# Design review: a minibinder against TusB

The starting design is a 72-residue minibinder that lays its second and third helices, and the loop between them, against a mostly helical face of TusB from Enterobacterales. All structures and changes in binding described here are computational predictions, not laboratory measurements.

Target sequence: MLYTVSRSPYQDDFNAMLGLISDTDDVLLIQNGVLLGINENRYLIELLRTGAGIYALEADIAARGLIEQISNRVQVIDYKGFVNLTVKHKQNFAW

Starting binder sequence: SSEERKERLIEEVVDFAYDLAEEYPSVSEELRRLAEQRREIIEELIGELSESQVRIIIRVFRSELERIVASQ

The predicted pose of the binder on its target:
């Protein structure tokens, strides 16, 4: 499954999302969701523990001035990368 | 058909982008260029996308358009 995260979640919402993610899934951070991918963000540590691939949309990182803060554990992709990631998965889920 | 619905969704968001390009002259060229680039990427892979996947992809594109005009 591809999980698209467009907002910084409340703690309870985040725990529910974590419970669904497996190591065959990918997570894409878009819009305000890119804040989960910055260095030392505690939610990023939990996302990485799922074993899922963690991606963030370059345009959303740049628009928020986060280029220097994004973790090197997050794979930054452009729009074409996003469409290809969408094709990879049978289903997508938006948080 | 499902393929026709997907093509209509793309046409609608591209038309929306061109409408914004007319409304916001200062970013008109940027909006038109983005619309053509996004359409080309989506059309290349549309046969491998479900209708629900196309809707997600278009939502991200609409968000890009709205961000560009919001800076005006």
């Amino acid at each position: 499954m591809l999980y698209t995260v467009s907002r910084s979640p409340y703690q309870d919402d985040f725990n529910a999302m974590l419970g669904l993610i497996s190591d065959t899934d990918d997570v894409l951070l878009i819009q305000n969701g890119v804040l989960l991918g910055i260095n030392e963000n505690r939610y990023l540590i939990e996302l990485l523990r799922t074993g899922a691939g963690i991606y963030a949309l370059e345009a959303d990182i740049a628009a928020r001035g986060l280029i220097e803060q994004i973790s090197n554990r997050v794979q930054v992709i452009d729009y074409k990368g996003f469409v290809n990631l969408t094709v990879k998965h049978k289903q997508n889920f938006a948080w | 058909s499902s393929e026709e619905r997907k093509e209509r969704l793309i046409e609608e968001v591209v038309d929306f982008a061109y409408d914004l390009a007319e409304e916001y002259p200062s970013v008109s060229e940027e909006l038109r260029r983005l619309a053509e680039q996004r359409r080309e990427i989506i059309e290349e892979l549309i046969g491998e996308l479900s209708e629900s996947q196309v809707r997600i992809i278009i939502r991200v594109f609409r968000s890009e358009l709205e961000r560009i005009v919001a800076s005006q």

Binder Ile57, on helix 3, sits among target Tyr79, Phe82, Val83 and Thr86. Binder Arg38, Ile41, Val60 and Phe61 also gather around Tyr79, while binder Leu45, Glu48 and Leu49 cover the stretch from target Val83 to Val87. Binder Gln53 and Ser63 supply hydrogen bonds on either side of this patch.

Each step applies replacements to the best binder so far, the incumbent, and is judged against it.

## Step 1

With Leu49→Val + Ile57→Thr + Phe61→Lys, computed binding goes down sharply. The variant cannot be placed reliably, so only the old contacts offer clues. Binder Ile57 and Phe61 both lie against target Tyr79, and making one polar and the other charged, while shortening loop residue 49, probably strips away hydrophobic contact.

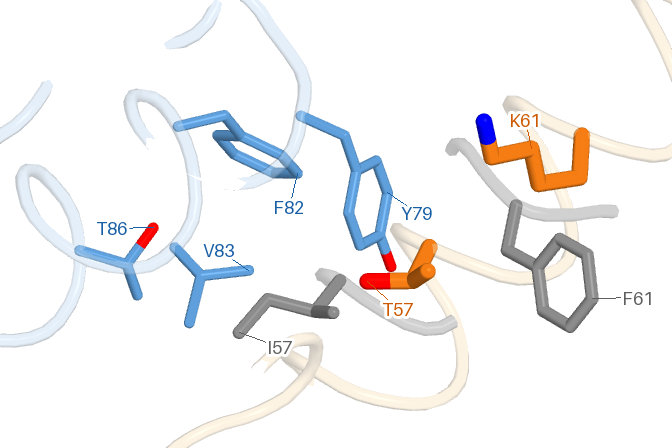
Ile57→Thr and Phe61→Lys overlaid on the earlier pose by target Tyr79, Phe82, Val83 and Thr86, with old side chains gray, new ones orange and target residues blue. Throughout, dashed lines are the polar contacts of just the one model drawn; the discussion ignores those that don't recur across predictions.

## Step 2

Arg38→Phe + Glu48→Phe + Ile57→Trp comes out far behind in the prediction, with no dependable bound arrangement. Aromatic rings replace the helix 2 side chains that touch target Tyr79 and Val87, as well as the central isoleucine. Tryptophan may be too bulky for that central spot, though its effect is not isolated.

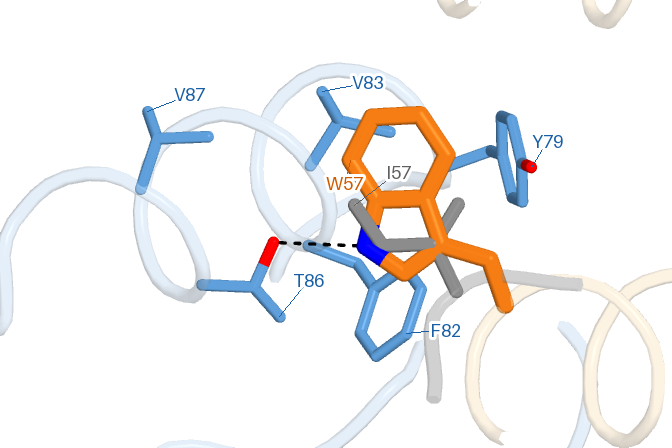
Ile57→Trp beside target Tyr79, Phe82, Val83, Thr86 and Val87.

## Step 3

The modelled interface deteriorates badly with Ile41→Glu + Gln53→Ser + Phe61→Val, and the binder's position becomes uncertain. Binder Gln53 hydrogen-bonds to target Asn92 and the backbone of Thr86 and His89, which serine is probably too short to reach. The other replacements put a charge by target Val83 and remove a ring beside target Tyr79.

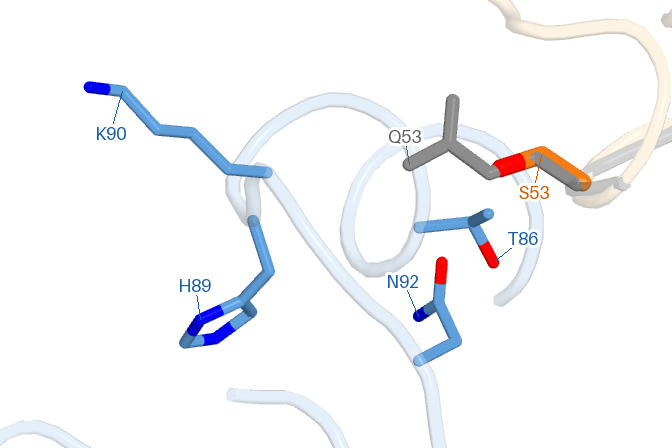
Gln53→Ser overlaid on the earlier pose, with target Thr86, His89, Lys90 and Asn92.

## Step 4

Leu49→Met + Gln53→Ile + Ile57→Met is predicted to be very harmful, and no trustworthy complex emerges. An isoleucine side chain cannot make the hydrogen bonds of binder Gln53. The methionines remain hydrophobic, but their flexible chains may fit around target Thr86 less well than the branched originals.

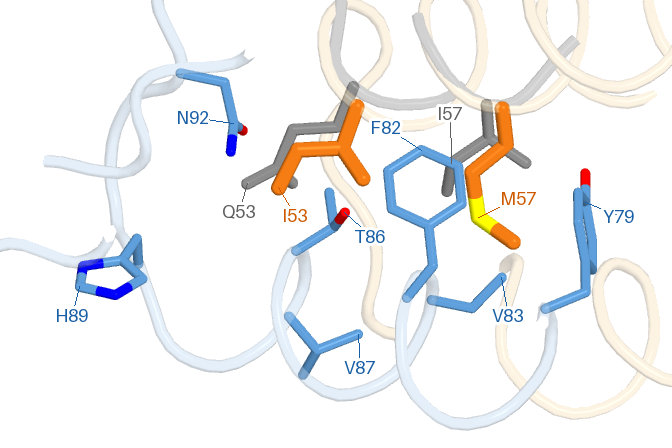
Ile57→Met and Gln53→Ile on the earlier pose, near target Tyr79, Phe82, Thr86 and His89.

## Step 5

With Ile42→Tyr + Gln53→Lys, the modelled interaction gets much stronger, and this variant becomes the incumbent. On helix 2, binder Ile42 only grazes target Tyr79, whereas the new tyrosine rests against it and forms a hydrogen bond. Binder Lys53 gives up the bond to target Asn92 but keeps those to the Thr86 and His89 backbone, as suits a long donor facing carbonyl oxygens.

Nearby packing shifts too: binder Leu49 trades target Thr86 for Val83, and binder Ile41 and Ile57 stop packing against Tyr79. Either replacement, or both, could account for the gain.

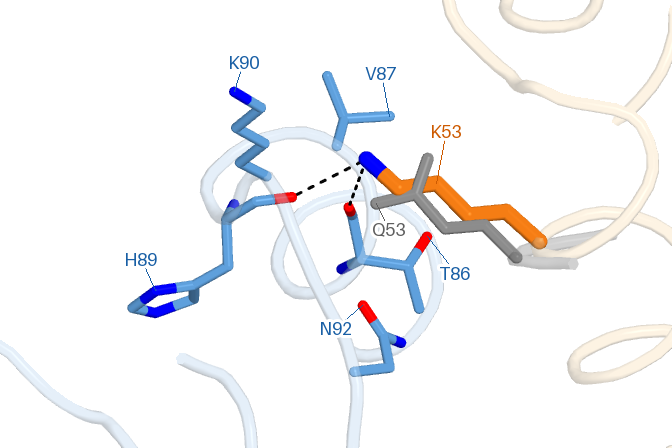
Gln53→Lys with target Thr86, Val87, His89, Lys90 and Asn92.

## Step 6

Tyr42→Trp + Ile56→Gln sends computed binding steeply down, leaving the new contacts unresolved. Tryptophan is larger than binder Tyr42 and lacks its hydroxyl, which may disturb the fit against target Tyr79. On helix 3, glutamine makes polar a side chain that had offered target Asn92 a hydrocarbon surface.

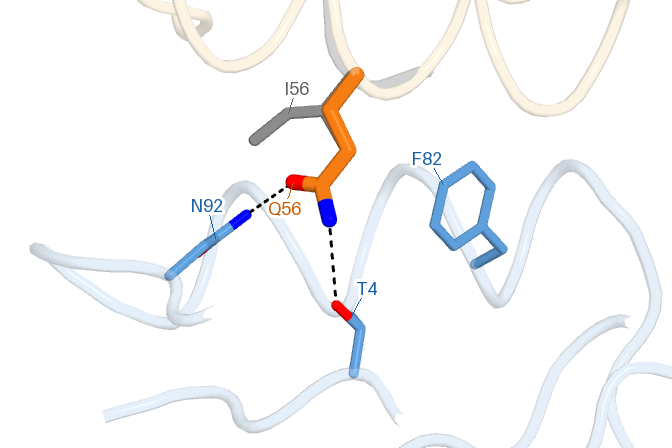
Ile56→Gln near target Thr4, Phe82 and Asn92.

## Step 7

Tyr42→Trp + Ile56→Met + Ser63→Asn falls far behind the incumbent in the prediction and has no reliable placement. The replaced residues contact target Tyr79, Asn92 and Gln31, respectively. Binder Trp42 is shared with step 6 and is a reasonable suspect, but position 56 also changes both times.

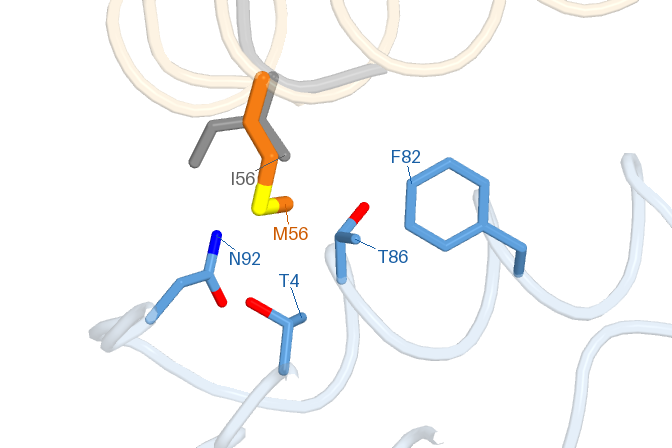
Ile56→Met near target Thr4, Phe82, Thr86 and Asn92.

## Step 8

Under Glu48→Tyr + Ile57→Tyr + Arg67→Gln, the modelled interaction gets much weaker, and its geometry is uncertain. Binder Ile57 nestles against target Phe82 and Val83, where tyrosine may lack room, as tryptophan may in step 2. The peripheral replacements, facing target Val87 and Ala63, could also contribute.

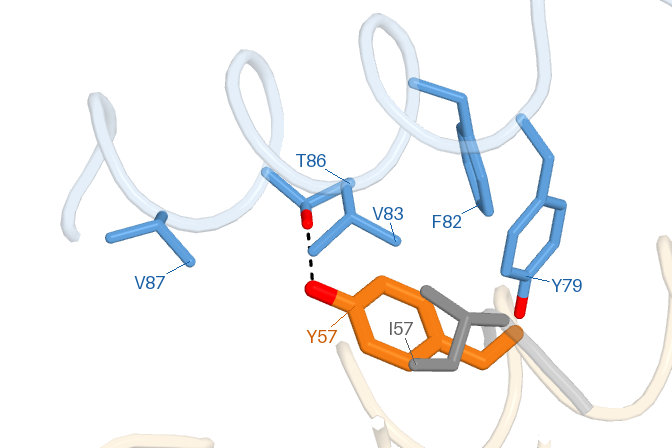
Ile57→Tyr among target Tyr79, Phe82, Val83, Thr86 and Val87.

## Step 9

Computed binding goes down with Tyr42→Ile + Glu48→Lys. Back at isoleucine, binder position 42 loses its hydrogen bond and nearly all contact with target Tyr79, although binder Ile41, Ile57 and Val60 pick up packing on that residue. Binder Lys48 lies against target Val87 as the glutamate did. This suggests that Tyr42 is useful in this incumbent, but the charge reversal at 48 may share the blame.

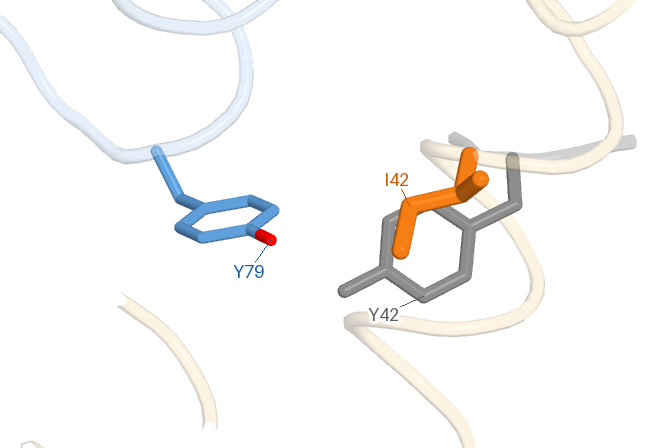
Tyr42→Ile beside target Tyr79.

## Step 10

Glu48→Tyr + Ile56→Ser + Ile57→Phe is predicted to be severely harmful, with no credible docking. Another aromatic ring at binder position 57 adds to the suspicion that space by target Phe82 and Val83 is limited. Serine also offers little surface to target Asn92, and binder Tyr48 recurs from step 8.

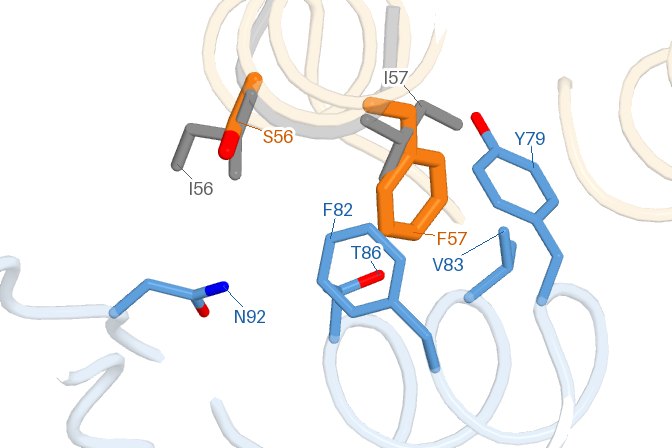
Ile57→Phe and Ile56→Ser on the earlier pose, with target Tyr79, Phe82, Val83, Thr86 and Asn92.

## Step 11

With Leu49→Trp + Ile57→Glu, the modelled interface deteriorates greatly and no longer has a well-defined arrangement. Glutamate would bring a charge against nonpolar target Phe82 and Val83, where shedding its water should be costly. Tryptophan may also crowd the binder loop where it meets target Val83 and Val87.

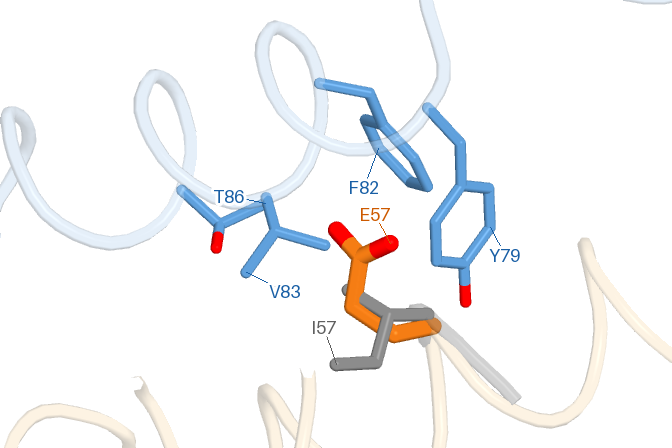
Ile57→Glu overlaid on the earlier pose, with target Tyr79, Phe82, Val83 and Thr86.

## Step 12

Leu45→Ser + Lys53→Tyr brings a large drop in computed binding, and the binder cannot be positioned with confidence. Serine probably forfeits the hydrophobic contact of binder Leu45 with target Val83. A rigid tyrosine seems unlikely to reproduce the bonds from binder Lys53 to the target backbone at Thr86 and His89.

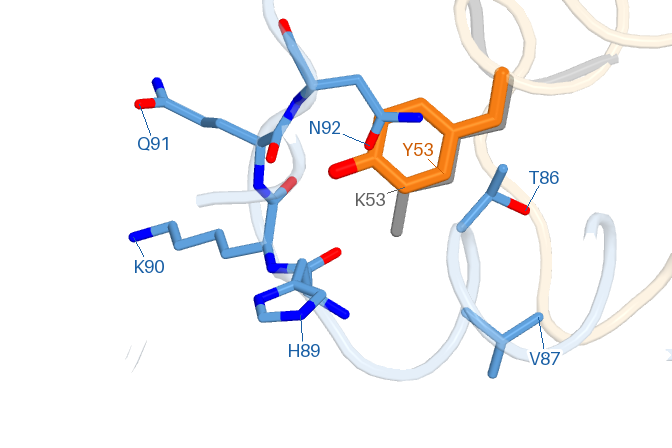
Lys53→Tyr on the earlier pose, near target Thr86, His89, Lys90 and Asn92.

## Step 13

Ile56→Leu + Ser63→Ala + Glu64→Asp comes out ahead in the prediction and is carried forward. All three sit on helix 3. Binder Leu56 keeps the contact with target Asn92 and also reaches Phe82, while binder Val60 gains packing on target Tyr79.

The polar changes look mixed. Binder Ala63 loses the hydrogen bond to target Gln31, and binder Asp64 sits near the like-charged target Asp60, but binder Arg67 is no longer close to target Arg64. Better hydrophobic packing plausibly outweighs the costs, though no replacement is tested alone.

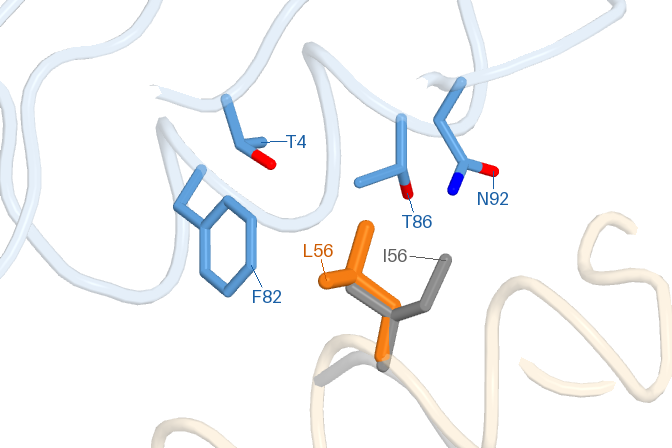
Ile56→Leu with target Thr4, Phe82, Thr86 and Asn92.

## Step 14

The modelled interaction gets far weaker with Arg38→Val + Leu45→Ala + Glu48→Gln. Binder Val38 and Gln48 still touch target Tyr79 and Val87, respectively, but binder Ala45 hardly reaches target Val83. Binder Tyr42 also loses its hold on Tyr79, and binder Ile41 leaves target Lys80. New contacts earlier in helix 2, including a salt bridge from binder Arg33 to target Glu58, apparently do not compensate.

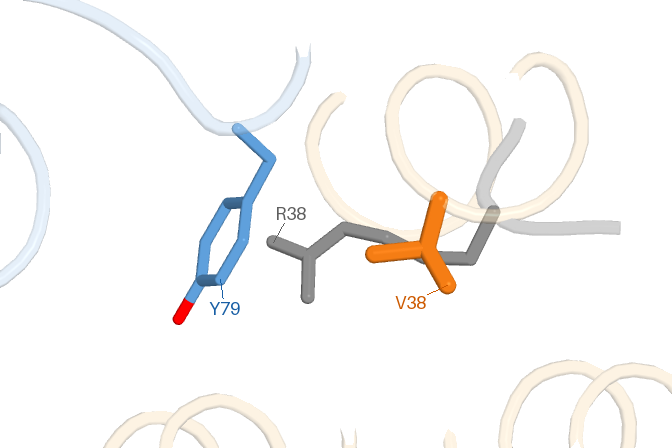
Arg38→Val beside target Tyr79.

## Step 15

With Arg38→Val + Ile41→Val + Tyr42→Val, the modelled interface improves, giving a new incumbent. Binder Val38 retains contact with target Tyr79, and binder Val41 with target Lys80 and Val83. Binder Val42 gives up the tyrosine's interactions and merely brushes Val83. Also lost are the salt bridge from binder Glu44 to Lys80, the packing of binder Leu45 on Val83, and the backbone hydrogen bond from binder Ile57 to Tyr79.

In exchange, binder Arg33 pairs with target Glu58, and binder Leu34 meets target Ala59 and Tyr79. Smaller side chains may let helix 2 settle differently, making Tyr42 dispensable. Similar gains appear in step 14, however, so contacts alone do not explain the result. Since both steps contain Val38, the earlier loss more likely involves Ala45, Gln48 or the particular combination.

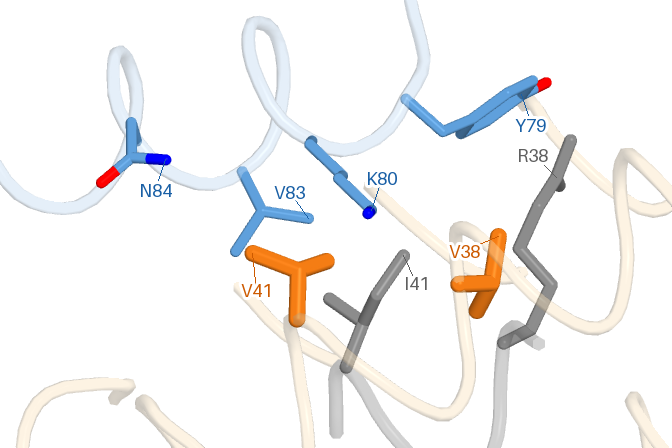
Ile41→Val and Arg38→Val with target Tyr79, Lys80, Val83 and Asn84.

## Step 16

Ile57→Val + Val60→Met + Asp64→His is predicted to be strongly harmful and yields no reliable complex. Valine would trim the contact with target Phe82 and Val83, while methionine may overfill the space binder Val60 occupies among target Ile30, Tyr79 and Phe82. Histidine removes a like-charge pairing with target Asp60, but may sacrifice the hydrogen bond that binder Asp64 makes to Tyr79 in the incumbent.

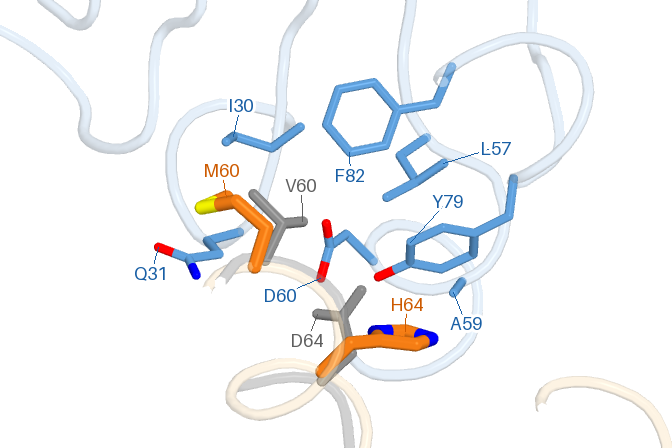
Asp64→His and Val60→Met on the earlier pose, near target Ile30, Asp60, Tyr79 and Phe82.

## The resulting design

The best design is that of step 15, which comes out far ahead of the start in the prediction and has a confidently modelled interface. It carries Arg38→Val + Ile41→Val + Ile42→Val + Gln53→Lys + Ile56→Leu + Ser63→Ala + Glu64→Asp.

Final binder sequence: SSEERKERLIEEVVDFAYDLAEEYPSVSEELRRLAEQVREVVEELIGELSESKVRLIIRVFRADLERIVASQ

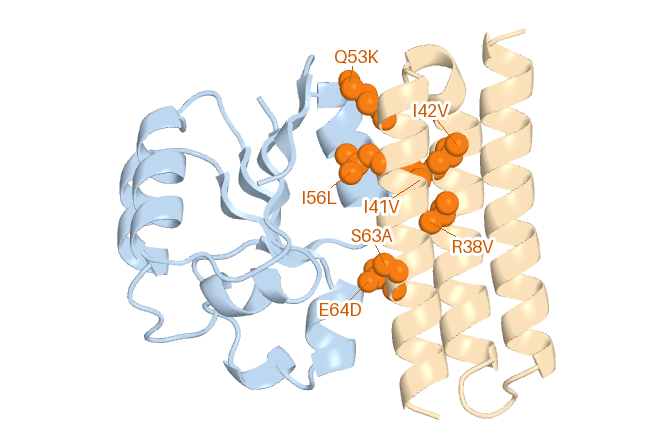
The whole final complex, with the target pale blue, the binder pale orange and side chains that differ from the start as orange spheres.

## What TusB wants from a binder

The predictions favor closely fitted hydrophobic cover over target Tyr79, Phe82, Val83 and Val87. On the binder, that means isoleucine at 57, leucine at 45, 49 and 56, valine at 60 and phenylalanine at 61. Binder position 53 suits a long hydrogen-bond donor, such as lysine, that reaches the target backbone at Thr86 and His89.

Helix 2 has alternatives. Binder Tyr42 can engage target Tyr79 directly, but the preferred model has valines at 38, 41 and 42, with binder Leu34 against Tyr79. Salt bridges from binder Arg33 and Glu40 to target Glu58 and Lys80, respectively, border that patch.

The predictions disfavor every variant that replaces binder Ile57, even with valine. They also argue against small residues at binder position 45, a charge at 41, tryptophan at 42, aromatics at 48, polar residues at 56, and serine, isoleucine or tyrosine at 53. Every step combines replacements, so these preferences for individual positions remain inferences.